# Substitutions in a Minibinder Against an EthD Family Reductase

The binder covers a largely hydrophobic surface of an EthD family reductase, where helices lie beside strands and a connecting loop, with polar side chains among them. The 84-residue minibinder meets this surface mainly through its second and third helices.

Target sequence: MKKGMIKLSVLYPNVDDATFNMDYYCDHHLPLVRSLLGDHCKGVEVEKGLAGLPPPDTPAPYIVCGHLFFDSMADLHVSVNANLEQMVGDIPNFTNVQPVVQIAEVVM

Starting binder: QNKKEVLERLKEQVLEKARKQFAGTPKAKKLIFAIKTVFQFVFAFYAANGNKIPKSYVETLKRFIENNGIKKDKKILKLLEELL

A model of the two together, with the target as the first chain:
Amino acid sequence: MKKGMIKLSVLYPNVDDATFNMDYYCDHHLPLVRSLLGDHCKGVEVEKGLAGLPPPDTPAPYIVCGHLFFDSMADLHVSVNANLEQMVGDIPNFTNVQPVVQIAEVVM
Amino acid sequence: QNKKEVLERLKEQVLEKARKQFAGTPKAKKLIFAIKTVFQFVFAFYAANGNKIPKSYVETLKRFIENNGIKKDKKILKLLEELL
């Protein structure tokens, strides 16, 4: 991703009794999101949390992190805002975890 | 500025209304989840947009409340107007 792009991160905290259907997320949810956002969404990255600190047995703070990339805040606003209810409404189909949302600028 | 406080109060009032209005129904838990998540997105947009809320986001909140059958009492209507 290029410097100056905007990243929307949807982070799923590692809470007690968390469930997360990765196959649905990757195969159904993210394709839905990309279809709704269209050409405004320039990229997608997904990570599975492996570990936290301190070692050896600290769980990852987030079980899954999803990221959407946009050329500008305007692209993010226009596309995500228009589709917010539908995208949020799909979340219970793959997880019981309340996500944490962050918007950031790519600096390198 | 006071827009963050208005948004926080709106979230609290919408949650309170939804809990009371849909108490004891299967819808309540899913609706509470959705309200919290939608407001988190709106808070993030507010913070990233120089602590300003575009009119379109206020309209998104209004539509979300209507689509889910949450009654807009005087407190909720006042808070929505204060965001504009």
């Amino acid at each position: 991703m290029k410097k100056g792009m905007i990243k929307l991160s949807v982070l799923y905290p590692n809470v007690d009794d968390a469930t997360f259907n990765m196959d649905y997320y990757c195969d159904h949810h993210l394709p839905l999101v990309r279809s709704l956002l269209g050409d405004h969404c320039k990229g997608v990255e997904v990570e599975k949390g492996l570990a936290g600190l301190p070692p050896p047995d600290t769980p990852a703070p987030y079980i899954v992190c999803g990221h959407l990339f946009f050329d500008s805040m305007a692209d993010l606003h226009v596309s995500v805002n228009a589709n917010l209810e539908q995208m949020v409404g799909d979340i219970p189909n793959f997880t019981n975890v309340q996500p944490v949302v962050q918007i950031a600028e790519v600096v390198m | 500025q006071n827009k963050k406080e208005v948004l926080e109060r709106l979230k609290e009032q919408v949650l309170e209304k939804a809990r009371k209005q849909f108490a004891g129904t299967p819808k309540a838990k899913k609706l509470i989840f959705a309200i919290k998540t939608v407001f988190q997105f709106v808070f993030a947009f507010y913070a990233a947009n120089g602590n300003k809320i575009p009119k379109s986001y206020v309209e998104t909140l209004k539509r979300f409340i209507e689509n889910n059958g949450i009654k807009k009492d005087k407190k909720i209507l006042k808070l929505l107007e204060e965001l504009l």

All structures and binding effects described here are computed predictions, not measurements. Each step modifies the parent, the best design so far. Substituted residues belong to the binder, and the partners they touch belong to the target.

Step 1. Lys36 to Ala, Gln40 to Phe and Asn49 to Asp change residues that respectively touch target Gln98, hydrogen-bond to the Pro99 and Val101 backbone, and touch His77. So altered, the binder is predicted to bind far less readily, and the parent stays. Asp49 keeps its contact, but Ala36 and Phe40 hardly reach the target. Phenylalanine cannot make glutamine's side-chain hydrogen bonds, a likely part of the cost.

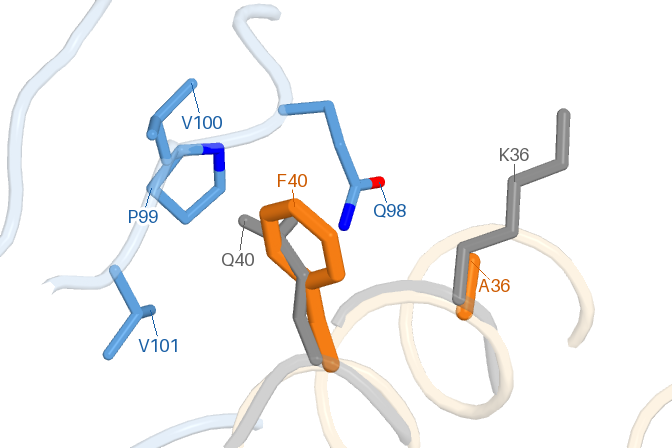
Gln40 to Phe and Lys36 to Ala beside target Gln98 to Val101, with old side chains gray, new ones orange and target residues blue. In every panel, a dashed line is a polar contact in that particular model; some don't hold up in repeat predictions, and the text doesn't count them.

Step 2. Lys36 to Asn, Phe41 to Trp and Ala44 to Val alter the partners of target Gln98, a hydrophobic patch (Leu8, Val10, Leu84, Val88, Val101) and Ile103. The variant is expected to lose affinity and is dropped. Trp41 reaches Val80 but leaves Val10 and Val88, Val44 adds Val101, and Asn36 only grazes Gln98. The larger ring may fit the patch poorly.

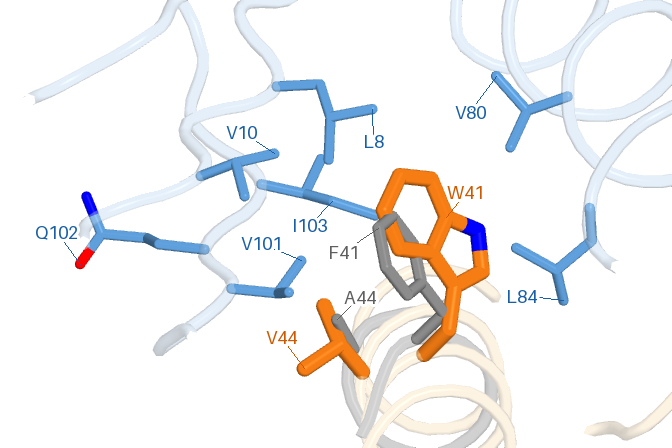
Phe41 to Trp and Ala44 to Val near target Leu8, Leu84, Val101 and Ile103.

Step 3. Phe33 to Tyr changes a ring lying on target Ile91, Pro92, Val97 and Gln98, while Asn67 to Phe replaces a hydrogen-bond partner of Glu85. The binder bearing both greatly underperforms the parent in prediction. Tyr33 adds a bond to the Val97 backbone, but binder positions 67 and 68 both release Glu85, perhaps leaving its charge poorly satisfied.

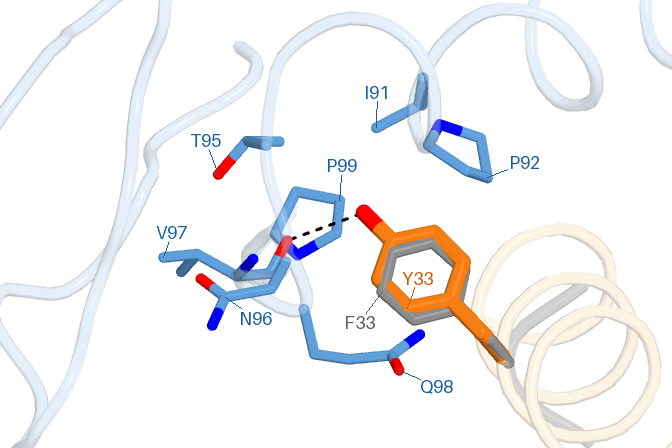
Phe33 to Tyr beside target Ile91, Pro92, Val97 and Gln98.

Step 4. Phe33 to Asn, Lys36 to Ser and Phe41 to Thr shorten side chains covering target Pro92, Gln98 and the hydrophobic patch. The modelled hold on the target is weaker. Positions 33 and 36 scarcely make contact, and Thr41 retains only Leu84, so lost nonpolar packing is a plausible cause.

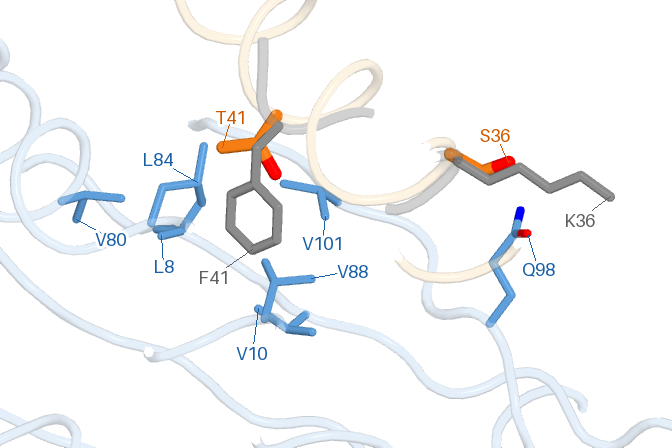
Phe41 to Thr and Lys36 to Ser with target Leu8, Leu84, Val88 and Gln98.

Step 5. Gln13 to Glu, in the first helix, and Ala28 to Leu, in the second, involve residues without lasting target contacts. Should both be made, predicted recognition continues essentially unaltered, and the parent is kept. Neither new residue engages the target, which probably explains the tolerance.

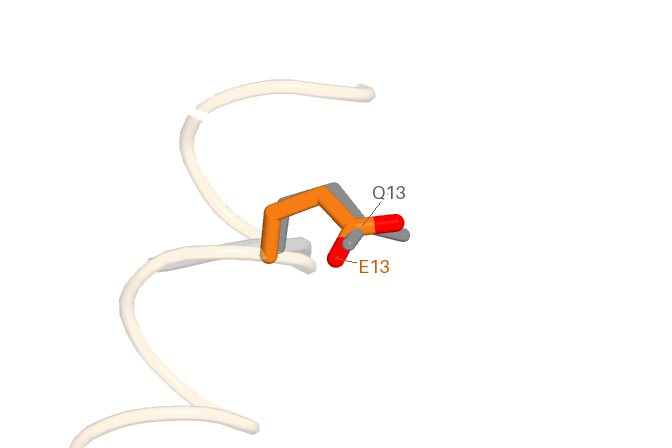
Gln13 to Glu, with no target residue near enough to draw.

Step 6. Phe33 to Val and Asn67 to Ser change the ring beside target Pro92 and an amide bonded to Glu85. The binder now binds less readily in the model. Ser67 preserves its bond, but Val33 touches only Gln98, and binder Thr37 and Asn68 lose their bonds to the target. Valine seems too short to span the site.

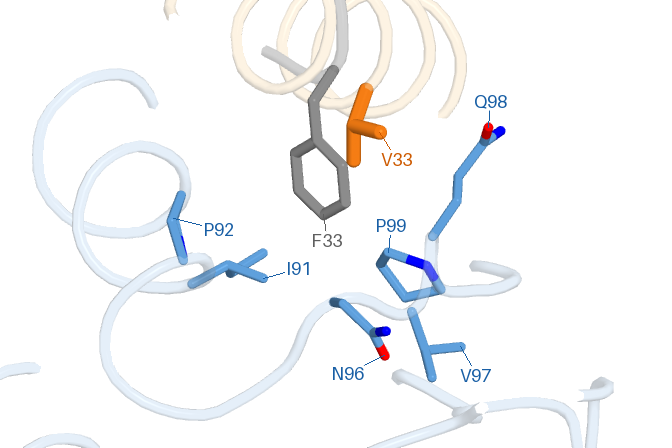
Phe33 to Val near target Ile91, Pro92 and Gln98.

Step 7. Phe41 to Arg and Phe64 to His replace rings resting on the target's hydrophobic patch and Glu85. This variant is predicted to lose much affinity. His64 bonds to Glu85, while Arg41 keeps only Leu84 and Val101. Placing a charge among nonpolar side chains probably carries a heavy desolvation cost.

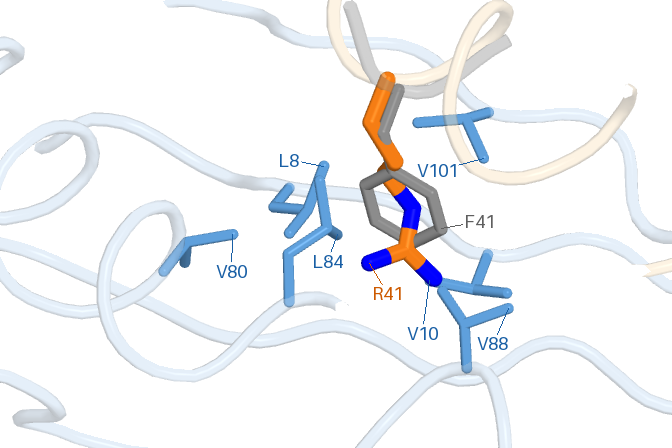
Phe41 to Arg among target Leu8, Leu84, Val88 and Val101.

Step 8. Phe33 to Leu alters the contact with target Ile91, Pro92, Val97 and Gln98, and Ala48 to Lys that with Met73 and Ile103. In computed binding, the design falls far below the parent. Leu33 trades Ile91 and Val97 for Asn96, and Lys48 loses Ile103. A long, charged residue may be ill suited to alanine's nonpolar niche.

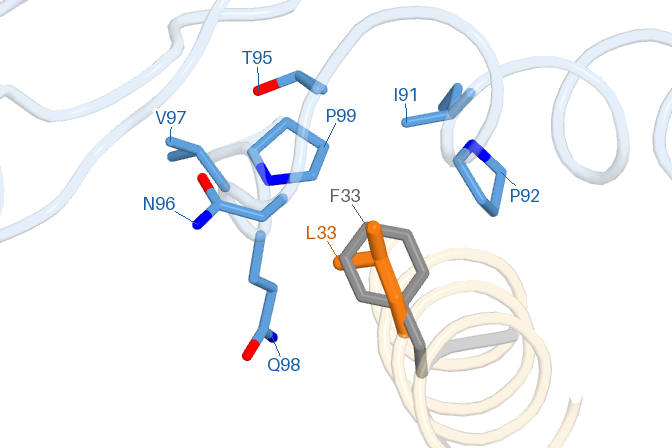
Phe33 to Leu beside target Pro92, Asn96 and Gln98.

Step 9. Lys30 to Arg changes a residue resting on target Pro92, and Tyr57 to Asp one that bonds to His77 and touches Asn81. The predicted hold is stronger, and this variant becomes the parent. Arg30 adds a hydrogen bond to the Gly89 backbone, Asp57 still bonds to His77, and binder Phe45 gains His77 and Asn81. Either the added bond or the room vacated by tyrosine could be responsible.

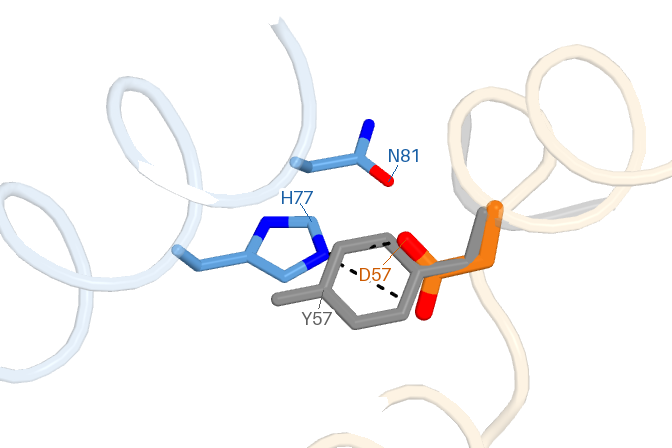
Tyr57 to Asp beside target His77 and Asn81.

Step 10. Gln40 to Asn, Asp57 to Ala and Phe64 to Glu affect contacts with target Pro99 to Val101, His77 and Glu85, respectively. With all three made, recognition is expected to deteriorate sharply. Asn40 bonds only to the Pro99 backbone, Ala57 releases His77, and Glu64 sits near Glu85. Lost bonds and charge repulsion probably combine.

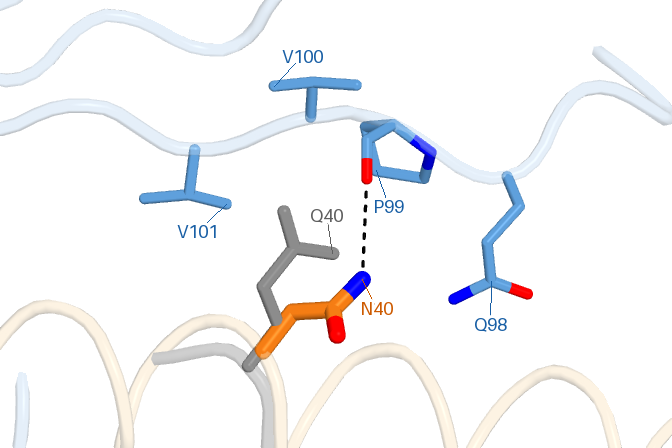
Gln40 to Asn alongside target Pro99, Val100 and Val101.

Step 11. Phe33 to His, Phe45 to Tyr and Pro54 to Lys change a ring on the target loop, a ring on Leu76, His77, Val80, Asn81 and Ile103, and a neighbor of His77. The binder is now predicted to bind less readily. His33 bonds to the Val97 backbone but loses Pro92 and Pro99, Tyr45 loses Leu76 and Val80, and Lys54 merely brushes His77. Added polarity appears to cost hydrophobic packing.

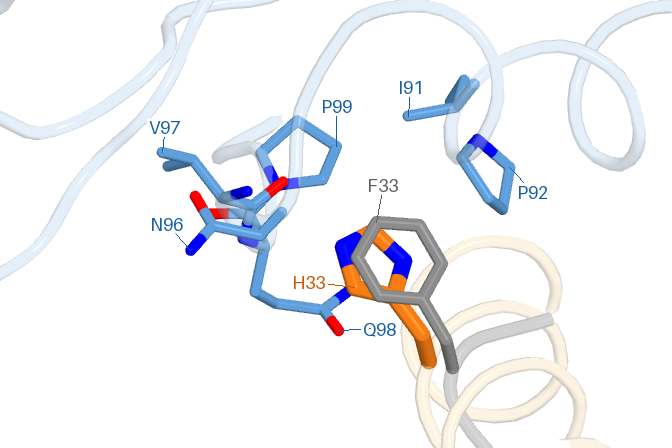
Phe33 to His near target Ile91, Pro92, Val97 and Pro99.

Step 12. Phe33 to Leu and Val38 to Leu alter residues touching the target from Ile91 to Pro99 and at Leu84 and Val88. The variant is expected to keep roughly the parent's affinity and is not adopted. Leu33 covers Ile91, Pro92, Asn96 and Gln98, and Leu38 keeps Leu84. Leucine can apparently serve at 33 here, casting suspicion on Lys48 in step 8, although the backgrounds differ.

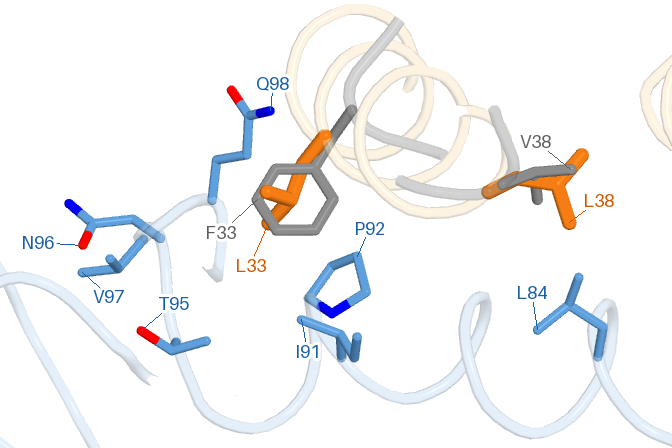
Phe33 to Leu and Val38 to Leu with target Leu84, Ile91, Pro92 and Gln98.

Step 13. Phe33 to Tyr, Phe41 to Leu and Asp57 to Tyr change the partners of the target loop, the hydrophobic patch and His77. The binder bearing them is computed to underperform the parent by a wide margin. Tyr33 keeps its packing, but Leu41 loses Leu8, Val80 and Val88, and Tyr57 makes no bond to His77. An underfilled patch likely contributes, though the milder loss with threonine in step 4 suggests other causes too.

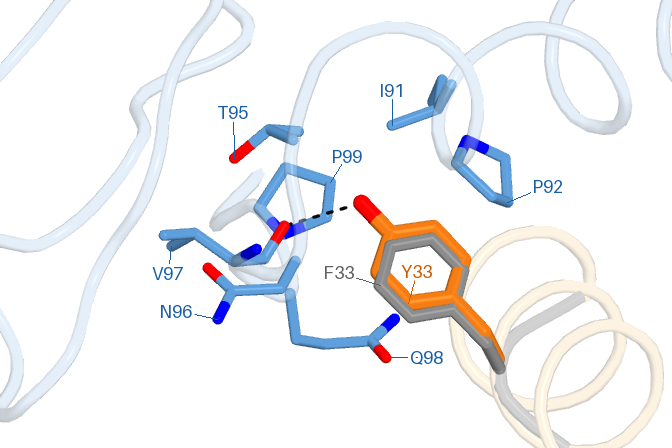
Phe33 to Tyr against target Ile91, Pro92 and Val97 to Pro99.

Step 14. Phe33 to Ile replaces the ring on the target loop, and Thr37 to Asp a residue that touches Val88 and Pro99 and bonds to Gln98. The modelled hold is much weaker. Ile33 has no lasting contact, and Asp37 keeps its packing without the bond. Branching near the backbone may hinder position 33, as with valine, while the carboxylate faces nonpolar neighbors.

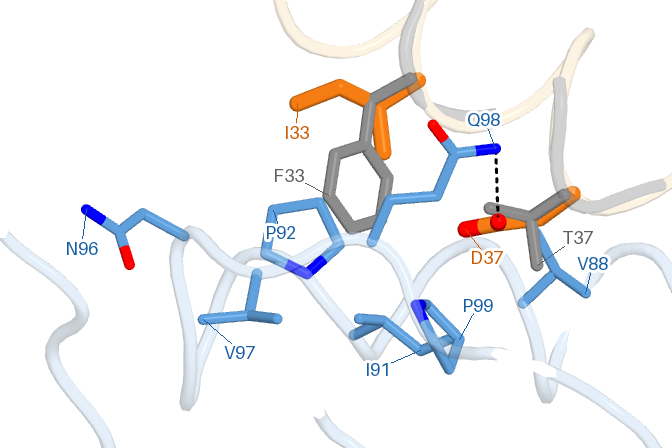
Thr37 to Asp and Phe33 to Ile near target Val88, Gln98 and Pro99.

Step 15. Phe45 to Arg and Asn67 to Asp replace the ring spanning target Leu76, Val80 and Ile103 and an amide bonded to Glu85. Should both be made, predicted recognition deteriorates greatly. Arg45 bonds to His77 but leaves its other partners, and binder Asp57 loses its own His77 bond. Lost packing and repulsion between Asp67 and target Glu85 are both likely costs.

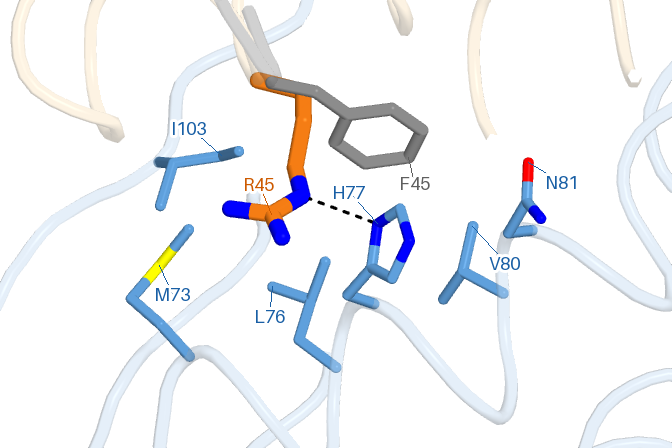
Phe45 to Arg among target Leu76, His77, Val80 and Ile103.

Step 16. Ala34 to Asn changes a residue grazing target Val88, while Ile53 to Val and Arg63 to Lys change residues without stable contacts. The binder is now predicted to bind more readily and becomes the parent. Asn34 lightly touches Val88, Gly89 and Pro92, and Lys63 brushes Glu85, contacts too faint to explain the gain. The effect may be indirect: binder Arg30 adds a bond to Asn93, Phe33 reaches Asn96, and Thr60 reaches Leu84.

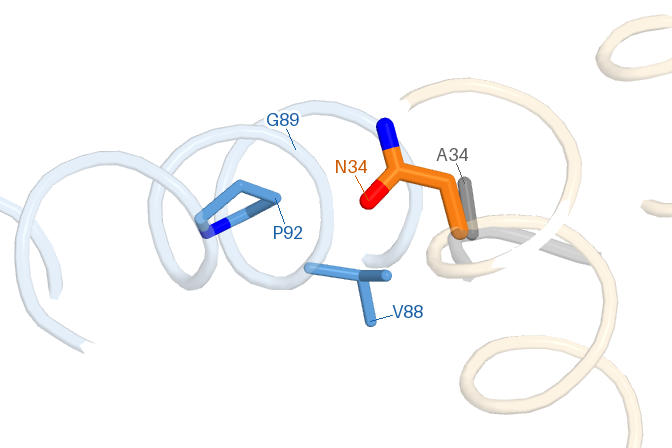
Ala34 to Asn beside target Val88, Gly89 and Pro92.

Step 17. Phe33 to Tyr and Phe64 to Ala replace one ring covering target Ile91, Pro92 and Asn96 to Pro99 and another lying on Glu85. The variant is expected to lose affinity, so the parent stands. Tyr33 keeps only Val97 and Gln98, Ala64 hardly reaches Glu85, and binder Arg30 and Asn68 lose bonds to Gly89 and Glu85. Thinner packing at either site could account for the loss.

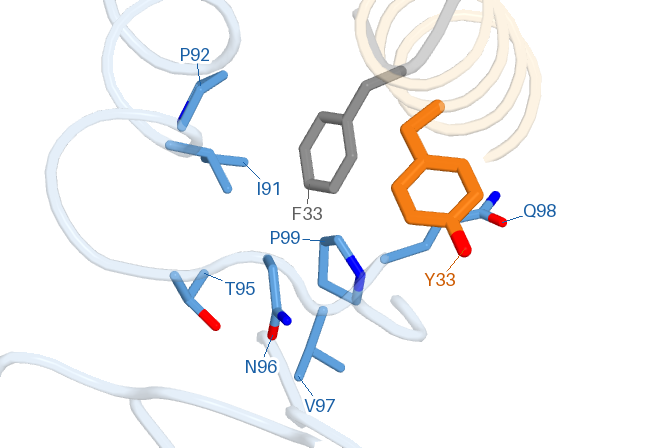
Phe33 to Tyr near target Pro92, Val97 and Gln98.

The best design overall comes from step 16 and is predicted to bind better than the start, with a confidently modelled interface. It carries Lys30 to Arg, Ala34 to Asn, Ile53 to Val, Tyr57 to Asp and Arg63 to Lys.

Final binder: QNKKEVLERLKEQVLEKARKQFAGTPKAKRLIFNIKTVFQFVFAFYAANGNKVPKSDVETLKKFIENNGIKKDKKILKLLEELL

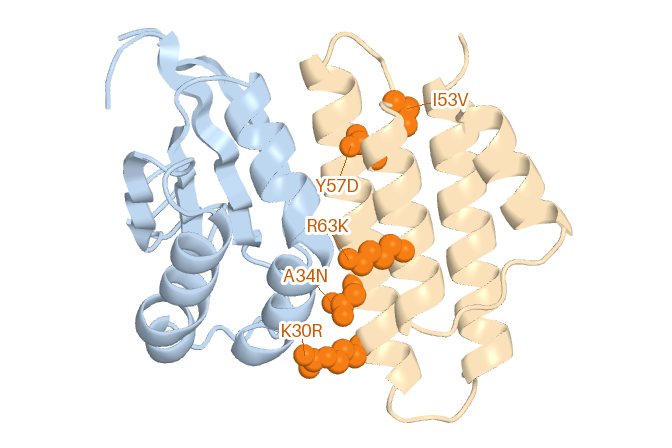
The final complex, with the target pale blue, the binder pale orange and side chains that differ from the start as orange spheres.

Because substitutions always come in groups here, preferences at single positions are inferences. The predictions favor a hydrophobic face on the binder's second helix: Phe41 on the patch around target Leu84, Phe45 across Leu76, Val80 and Ile103, a small residue at 48, and phenylalanine, or possibly leucine, at 33. Around this core they favor hydrogen bonds from binder Gln40 to the Pro99 and Val101 backbone, Arg30 to Gly89 and Asn93, and Asp57 to His77, with uncharged Thr37 beside Gln98 and neutral donors facing Glu85. They disfavor designs that put charges at binder positions 37, 41, 45 or 48, acids near target Glu85, or small, polar or beta-branched residues at binder position 33.